Engineer: The target is the adhesion protein FadA from the DPANN group, possibly a single domain of it: MAKKSLKVITLLALMAIPQSISINESYSPKLRKLENIEKEEIAKKEIAKKRYELIEINETIESIERKRDFILMRLNEKDTRDSMKNEYTKRLNKINEELKEYYSRRIQYID

The starting minibinder is: MSLRSLIKDFAYFAFYFDDDDDDDGNEVLARLAADIAKEMKEEKVSNEEAQELLKSAVEEAAKTGPSPEKVQKVISLLATIIEIASQ

Analyst: All structures and effects on binding here come from computation, not experiment.

Engineer: The first candidate combines Tyr12Lys and Phe13Leu in the binder's first helix. What happens?

Analyst: The pair is predicted to weaken binding. In the starting design, Tyr12 rests against the target's Phe70 and Arg74, and Phe13 against its Met84, Tyr88 and Arg91. With both rings gone, no reliable pose emerges, so I can't trace the new side chains or divide the blame. The starting design remains the incumbent.

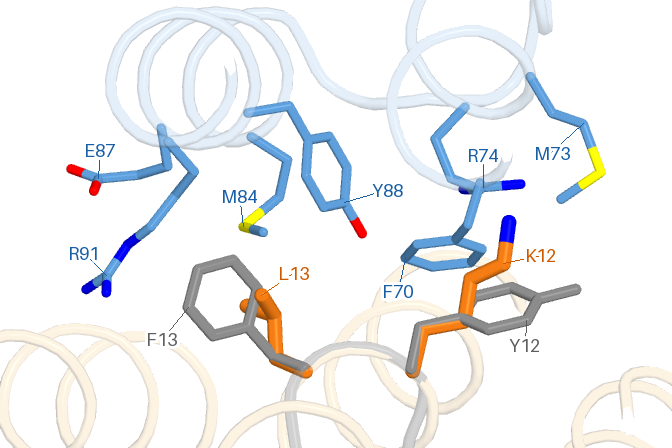
Tyr12Lys and Phe13Leu laid onto the earlier pose, with old side chains gray, new ones orange, and target residues including Phe70, Arg74, Met84 and Tyr88 blue. In every panel, a dashed line is a polar contact in that particular model; the text goes by what most predictions agree on, which may be fewer bonds.

Engineer: What about Met1Val with Thr64Phe?

Analyst: Together they are predicted to strengthen binding. Neither original residue holds a steady contact. Val1 only grazes the target's Arg81, but Phe64, in the third helix, settles against its Phe70 and Met73. The binder's Tyr16 also gains the target's Lys67. A ring covering that hydrophobic patch is the likelier cause, though it isn't tested alone. This becomes the incumbent.

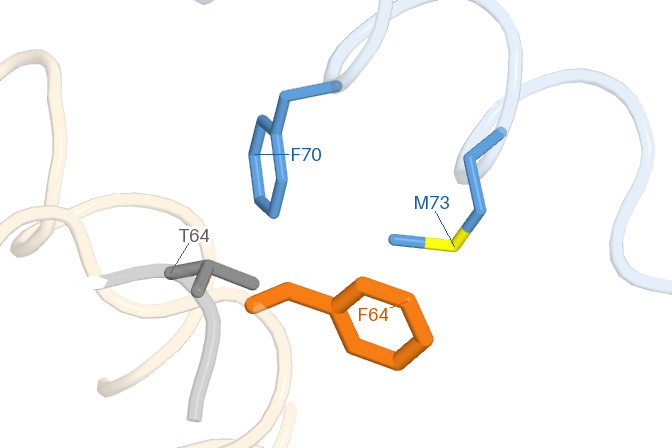
Thr64Phe beside the target's Phe70 and Met73.

Engineer: How does Tyr16His fare, in the first helix?

Analyst: It is predicted to weaken binding, so Tyr16 stays. Tyrosine touches the target's Lys67 and Phe70, whereas the smaller, more polar histidine keeps only Phe70. The binder's Phe64 loses Phe70 too, and its Lys8 ends up near the target's like-charged Arg74. These costs apparently outweigh new contacts from Val1 and Asp35 to the target's Arg81.

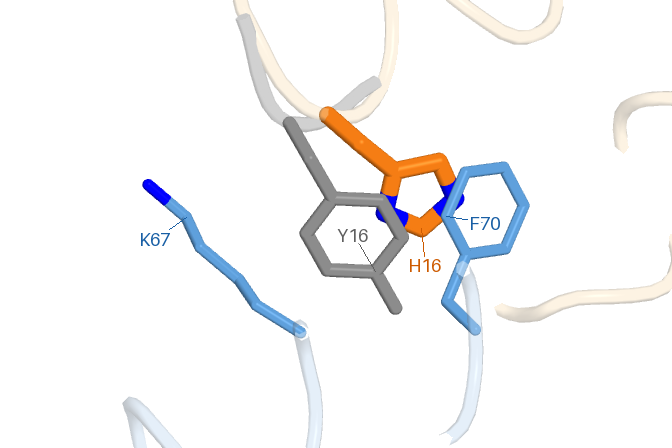
Tyr16His with the target's Lys67 and Phe70.

Engineer: And Phe17Ile together with Lys55Glu?

Analyst: Stronger binding is predicted, and the incumbent takes both. Phe17, in the first helix, lies against the target's Ile71, Tyr88 and Arg91, while Ile17 merely brushes Arg91. However, the binder's Asp9 gains a hydrogen bond to the target's Arg81 backbone, Tyr12 reaches its Met73, and Phe13 its Glu87. Less bulk may let the helix seat better. Position 55, in the third helix, has no steady contact either way, but its charge reversal could still contribute.

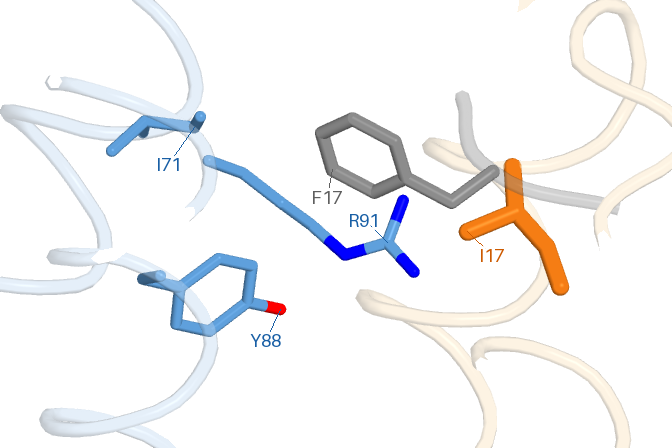
Phe17Ile with the target's Ile71, Tyr88 and Arg91.

Engineer: What comes of Asp9Phe and Tyr16Trp?

Analyst: They are predicted to weaken binding severely, and both are dropped. The incumbent's Asp9 forms a salt bridge with the target's Arg74 and that hydrogen bond to Arg81, and phenylalanine can do neither. Tyr16 now sits among the target's Lys67, Phe70, Ile71 and Arg91, where tryptophan may be too bulky. With no dependable pose for the candidate, either explanation is conjecture.

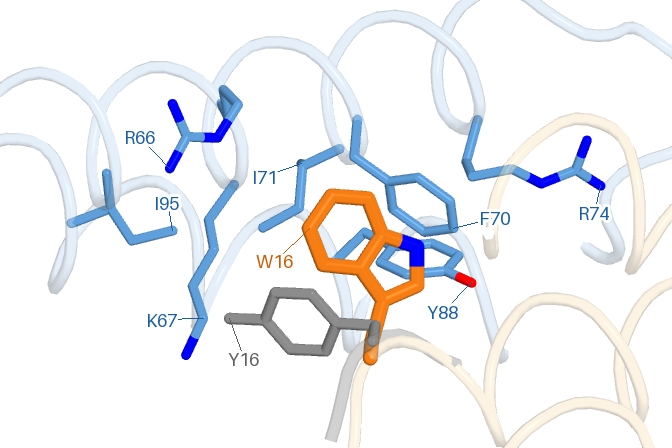
Tyr16Trp laid onto the earlier pose, near the target's Lys67, Phe70, Ile71 and Tyr88.

Engineer: What does Lys8Leu do in that same helix?

Analyst: This change is predicted to strengthen binding, making a new incumbent. Lysine's salt bridge with the target's Asp79 gives way to leucine lying against its Arg74, and the pose shifts. The binder's Ser5 now hydrogen bonds to Arg74, and Asp9 trades its hydrogen bond from the target's Arg81 backbone to Tyr88. Leu6 and Tyr12 give up the target's Arg81 and Met73, respectively. Removing a positive charge beside an arginine, while covering its hydrocarbon stem, plausibly repays the lost bridge.

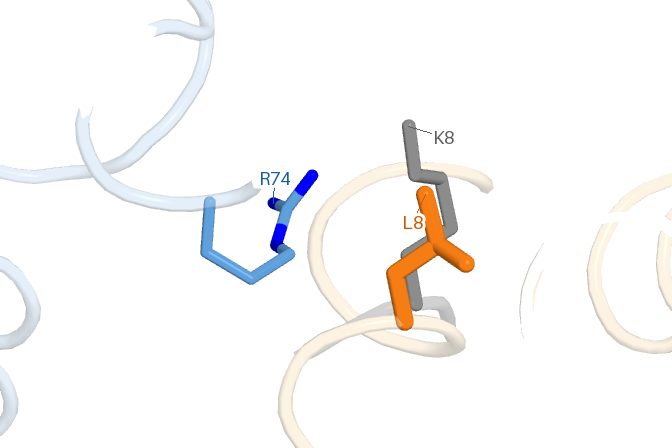
Lys8Leu beside the target's Arg74, with the old binder laid onto the new pose.

Engineer: Take Lys41Arg in the second helix with Ala61Leu in the third.

Analyst: Predicted binding weakens, and the incumbent holds. Position 41 has no steady contact with either side chain, and position 61 touches the target's Phe70 with both. The binder loses a salt bridge from Asp19 to the target's Lys67 and a backbone hydrogen bond from Gly65 to its Arg66, although Asp22 gains a bridge to its Arg91.

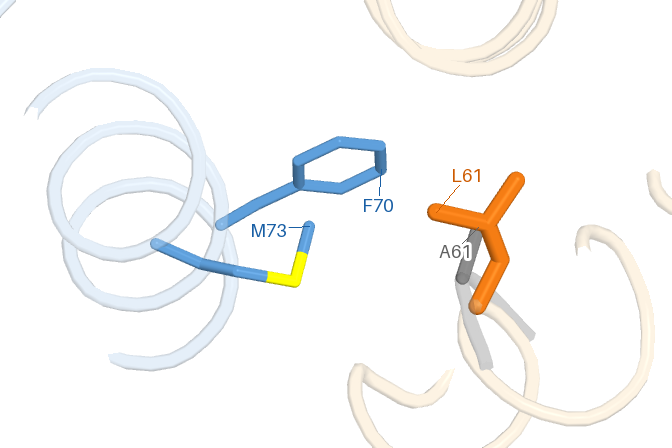
Ala61Leu near the target's Phe70 and Met73.

Engineer: How about Tyr16Leu?

Analyst: It is predicted to weaken binding greatly, so it is set aside. In the current pose, Tyr16 touches only the target's Lys67. Leucine adds Phe70, Ile71 and Tyr88, but the pose moves, and the binder's Ser5 loses its hydrogen bonds to the target's Arg74 and Asp79. I infer that better local packing can pull the rest of a helix out of position.

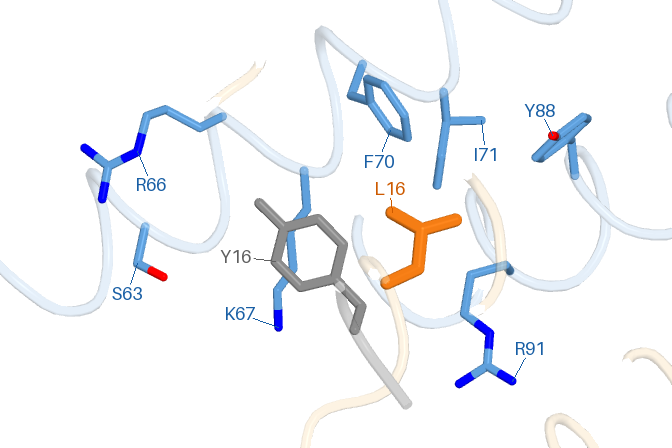
Tyr16Leu among target residues including Lys67, Phe70, Ile71 and Tyr88.

Engineer: What does Ala61Leu do by itself?

Analyst: Alone, it is also predicted to weaken binding, and alanine stays. Leucine still meets the target's Phe70, and the same links from the binder's Asp19 and Gly65 disappear, so those losses don't require Lys41Arg. The binder's Arg4 also approaches the target's Arg74, pairing like charges. The larger side chain probably wedges apart surfaces that alanine lets close.

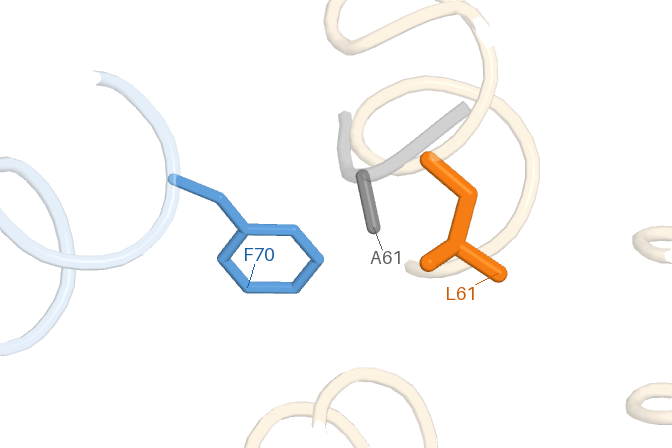
Ala61Leu against the target's Phe70.

Engineer: And Met40Ile, in the second helix?

Analyst: Predicted binding is essentially unchanged. Neither side chain has a steady contact with the target, and one hydrophobic residue replaces another. The incumbent keeps methionine.

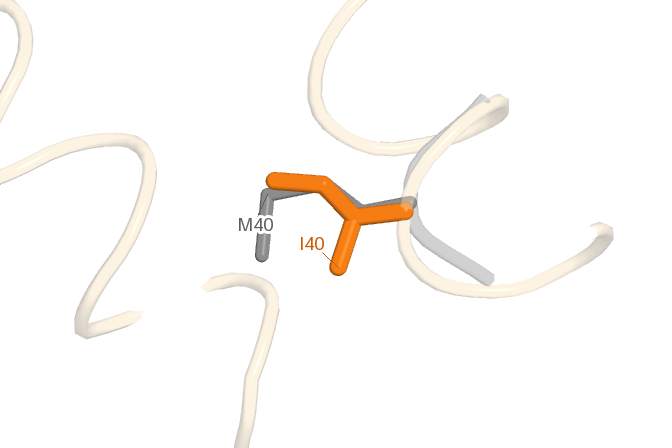
Met40Ile, with no target residue close enough to draw.

Engineer: What is the effect of Tyr12Gly, in the first helix?

Analyst: It is predicted to leave binding about the same, and isn't adopted. Tyr12 lies against the target's Lys67, Phe70, Ile71 and Tyr88, whereas glycine scarcely reaches Phe70. The binder's Phe15 loses Phe70 and Asp19 loses its salt bridge. Meanwhile, Tyr16 picks up the target's Arg66 and Phe70, and Ile17 its Lys67. Those neighbors may compensate, so a residue with many contacts isn't necessarily indispensable.

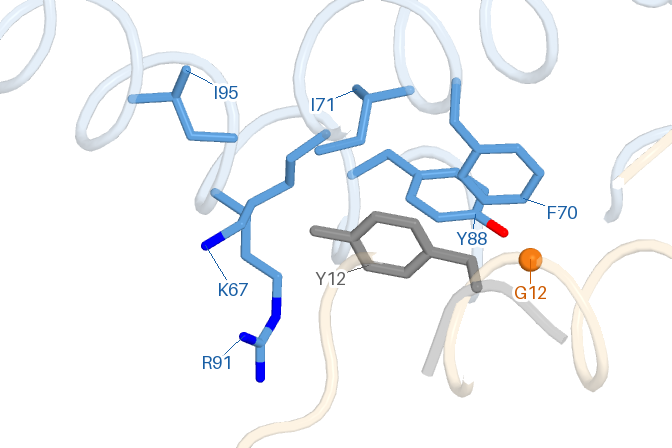
Tyr12Gly with target residues including Lys67, Phe70, Ile71 and Tyr88.

Engineer: How does Phe13Ile combined with Ala61Leu turn out?

Analyst: A steep weakening of binding is predicted, and neither is kept. Ile13 retains the target's Met84 and Arg91 but loses Tyr88, while Leu61 stays on its Phe70. The binder's Tyr12 and Phe15 shed contacts as well. Since Ala61Leu alone costs less, losing the ring at 13 probably adds to the damage.

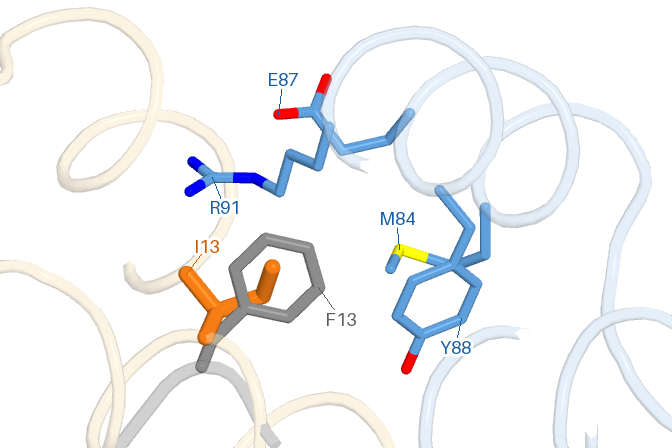
Phe13Ile with the target's Met84, Glu87, Tyr88 and Arg91.

Engineer: What about Lys70Val, in the binder's fourth helix?

Analyst: There is no appreciable change in predicted binding. Neither residue steadily touches the target. A salt bridge appears between the binder's Asp24 and the target's Arg91, without evident benefit, and the incumbent stands.

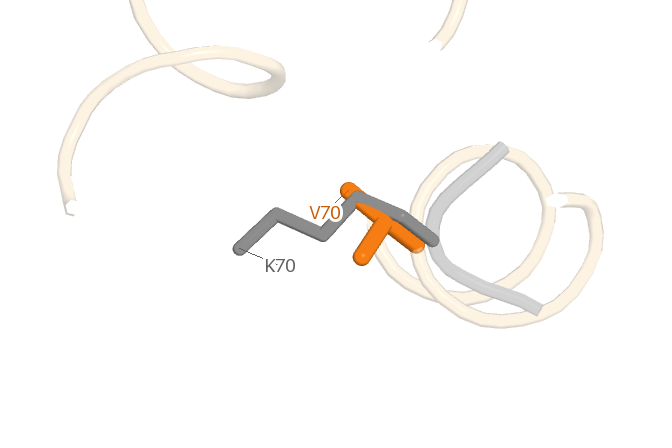
Lys70Val, with no target residue near enough to show.

Engineer: And Leu54Ala, in the third helix?

Analyst: Binding is predicted to hold level. Neither leucine nor alanine engages the target, so trimming the side chain costs no interface contact. Leu54 stays.

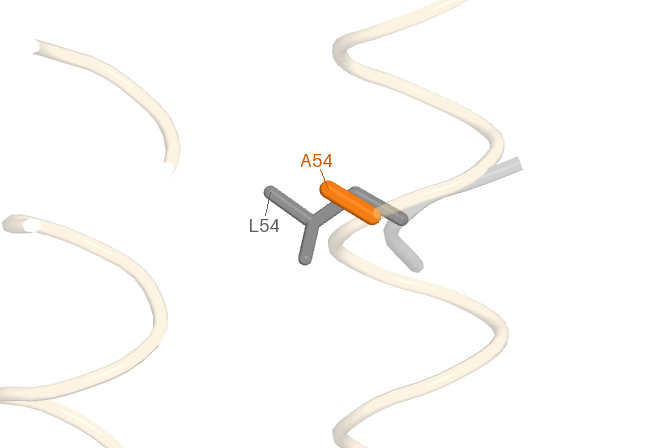
Leu54Ala, with no target residue within drawing range.

Engineer: Suppose Tyr16Leu comes with Asp20Thr, in the loop after the first helix.

Analyst: That candidate is predicted to weaken binding sharply and is discarded. Leu16 again spreads from the target's Lys67 onto Phe70, Ile71 and Tyr88, the pose shifts, and the binder's Ser5 loses its hydrogen bonds. Thr20 also forfeits aspartate's salt bridge with the target's Arg91. Tyr16Leu alone does comparable harm, so the value of that bridge is unclear.

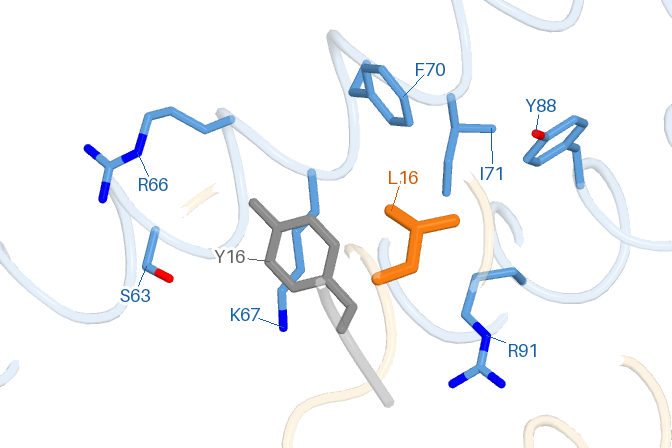
Tyr16Leu with the target's Lys67, Phe70, Ile71, Tyr88 and Arg91.

Engineer: What does Ser56Glu do, in the third helix?

Analyst: It is predicted neither to strengthen nor to weaken binding noticeably. Like serine, glutamate finds no steady partner on the target, so the added charge has nothing to pair with there. The incumbent is unaltered.

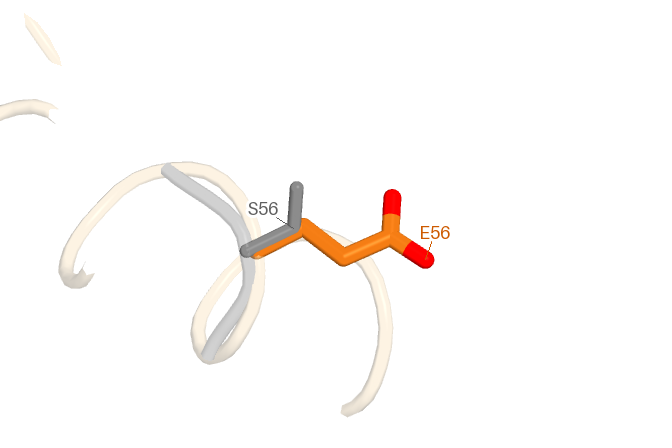
Ser56Glu, with no target residue close enough to appear.

Engineer: How do Leu8Gln and Phe13Ala fare together?

Analyst: They are predicted to weaken binding substantially, so the incumbent stays. Gln8 preserves leucine's packing against the target's Arg74 and adds a hydrogen bond to it. Ala13, however, loses phenylalanine's hold on the target's Met84, Tyr88 and Arg91, and the binder's Asp19 loses its salt bridge. The vacated aromatic site is the likelier cause, though the changes aren't separated.

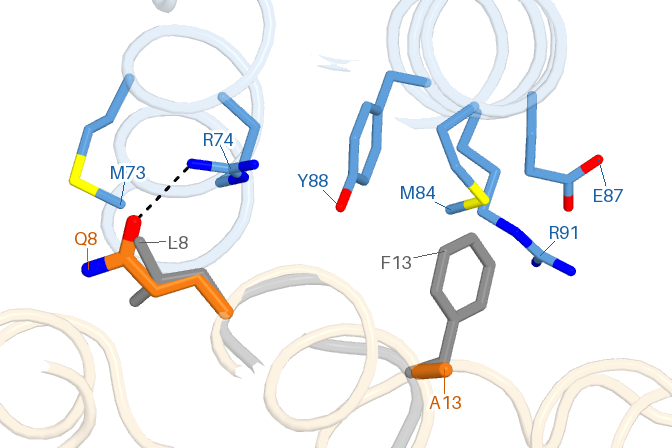
Leu8Gln and Phe13Ala with target residues including Arg74, Met84, Tyr88 and Arg91.

Engineer: And Asp20Glu, in the loop?

Analyst: The prediction is for much the same binding. Both acids form a salt bridge with the target's Arg91, and the loop presumably accommodates the extra length. Aspartate is retained.

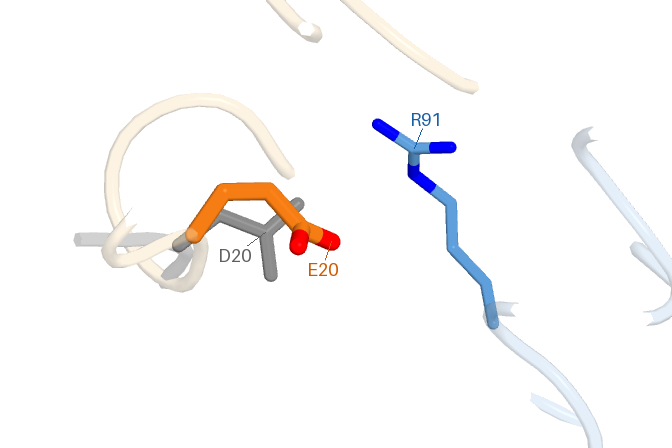
Asp20Glu with the target's Arg91.

Engineer: What happens with Leu8Val and Phe13Met?

Analyst: The combination is predicted to weaken binding markedly and isn't kept. Val8 holds on to the target's Arg74 and adds Phe70. Met13 keeps the target's Met84 and Arg91 but exchanges Tyr88 for Glu87, and the binder's Ser5 loses its backbone hydrogen bond to Arg74. A flexible chain may substitute poorly for a flat ring, though valine could share responsibility.

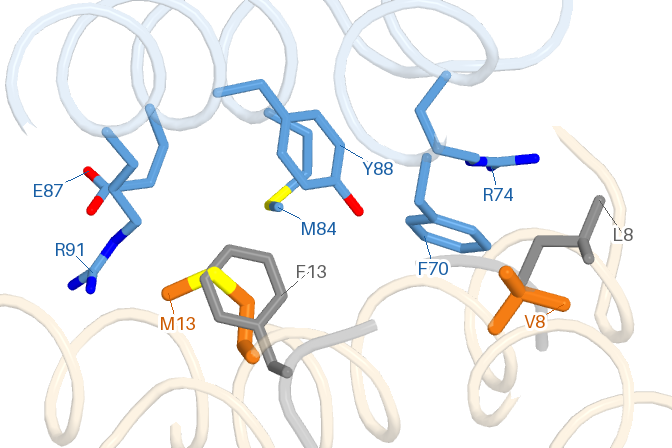
Leu8Val and Phe13Met with target residues including Phe70, Arg74, Met84 and Tyr88.

Engineer: Which design is best overall?

Analyst: The incumbent carrying Met1Val, Lys8Leu, Phe17Ile, Lys55Glu and Thr64Phe. It is predicted to bind far more strongly than the start, with a confidently modelled interface. Its sequence is: VSLRSLILDFAYFAFYIDDDDDDDGNEVLARLAADIAKEMKEEKVSNEEAQELLESAVEEAAKFGPSPEKVQKVISLLATIIEIASQ

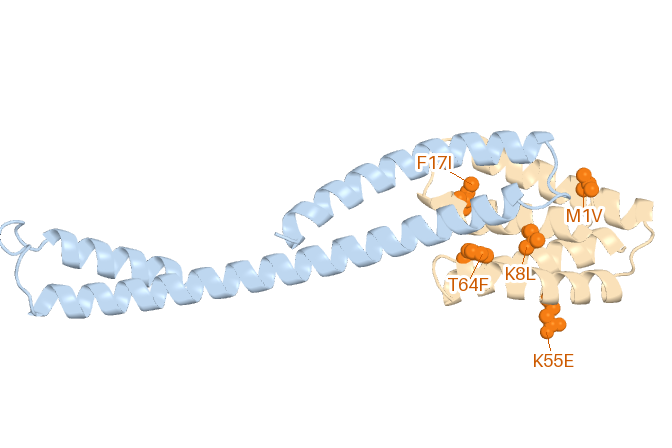
The whole final complex, with the target pale blue, the binder pale orange, and side chains that differ from the start as orange spheres.

Engineer: What does this target want from a binder?

Analyst: The predictions favor a first helix that combines hydrophobic packing with polar anchors. Phe13 covers the target's Met84, Tyr88 and Arg91, and every candidate replacing it fares worse, though always alongside another change. Position 16 prefers tyrosine to histidine or leucine, position 8 prefers leucine to lysine beside the target's Arg74, and Tyr12 is more dispensable than it looks.

In the best model, the binder's Ser5 and Asp9 also hold Arg74, while Asp19, Asp20 and Asp35 pair with the target's Lys67, Arg91 and Arg81, respectively. From the third helix, the predictions favor a ring at 64 against the target's Phe70 and Met73, with a small alanine at 61.

They argue against bulk at 61, positive charge near the target's Arg74, and extra packing that displaces Ser5's hydrogen bonds. Single changes away from the interface, at binder positions 40, 54, 56 and 70, make little predicted difference.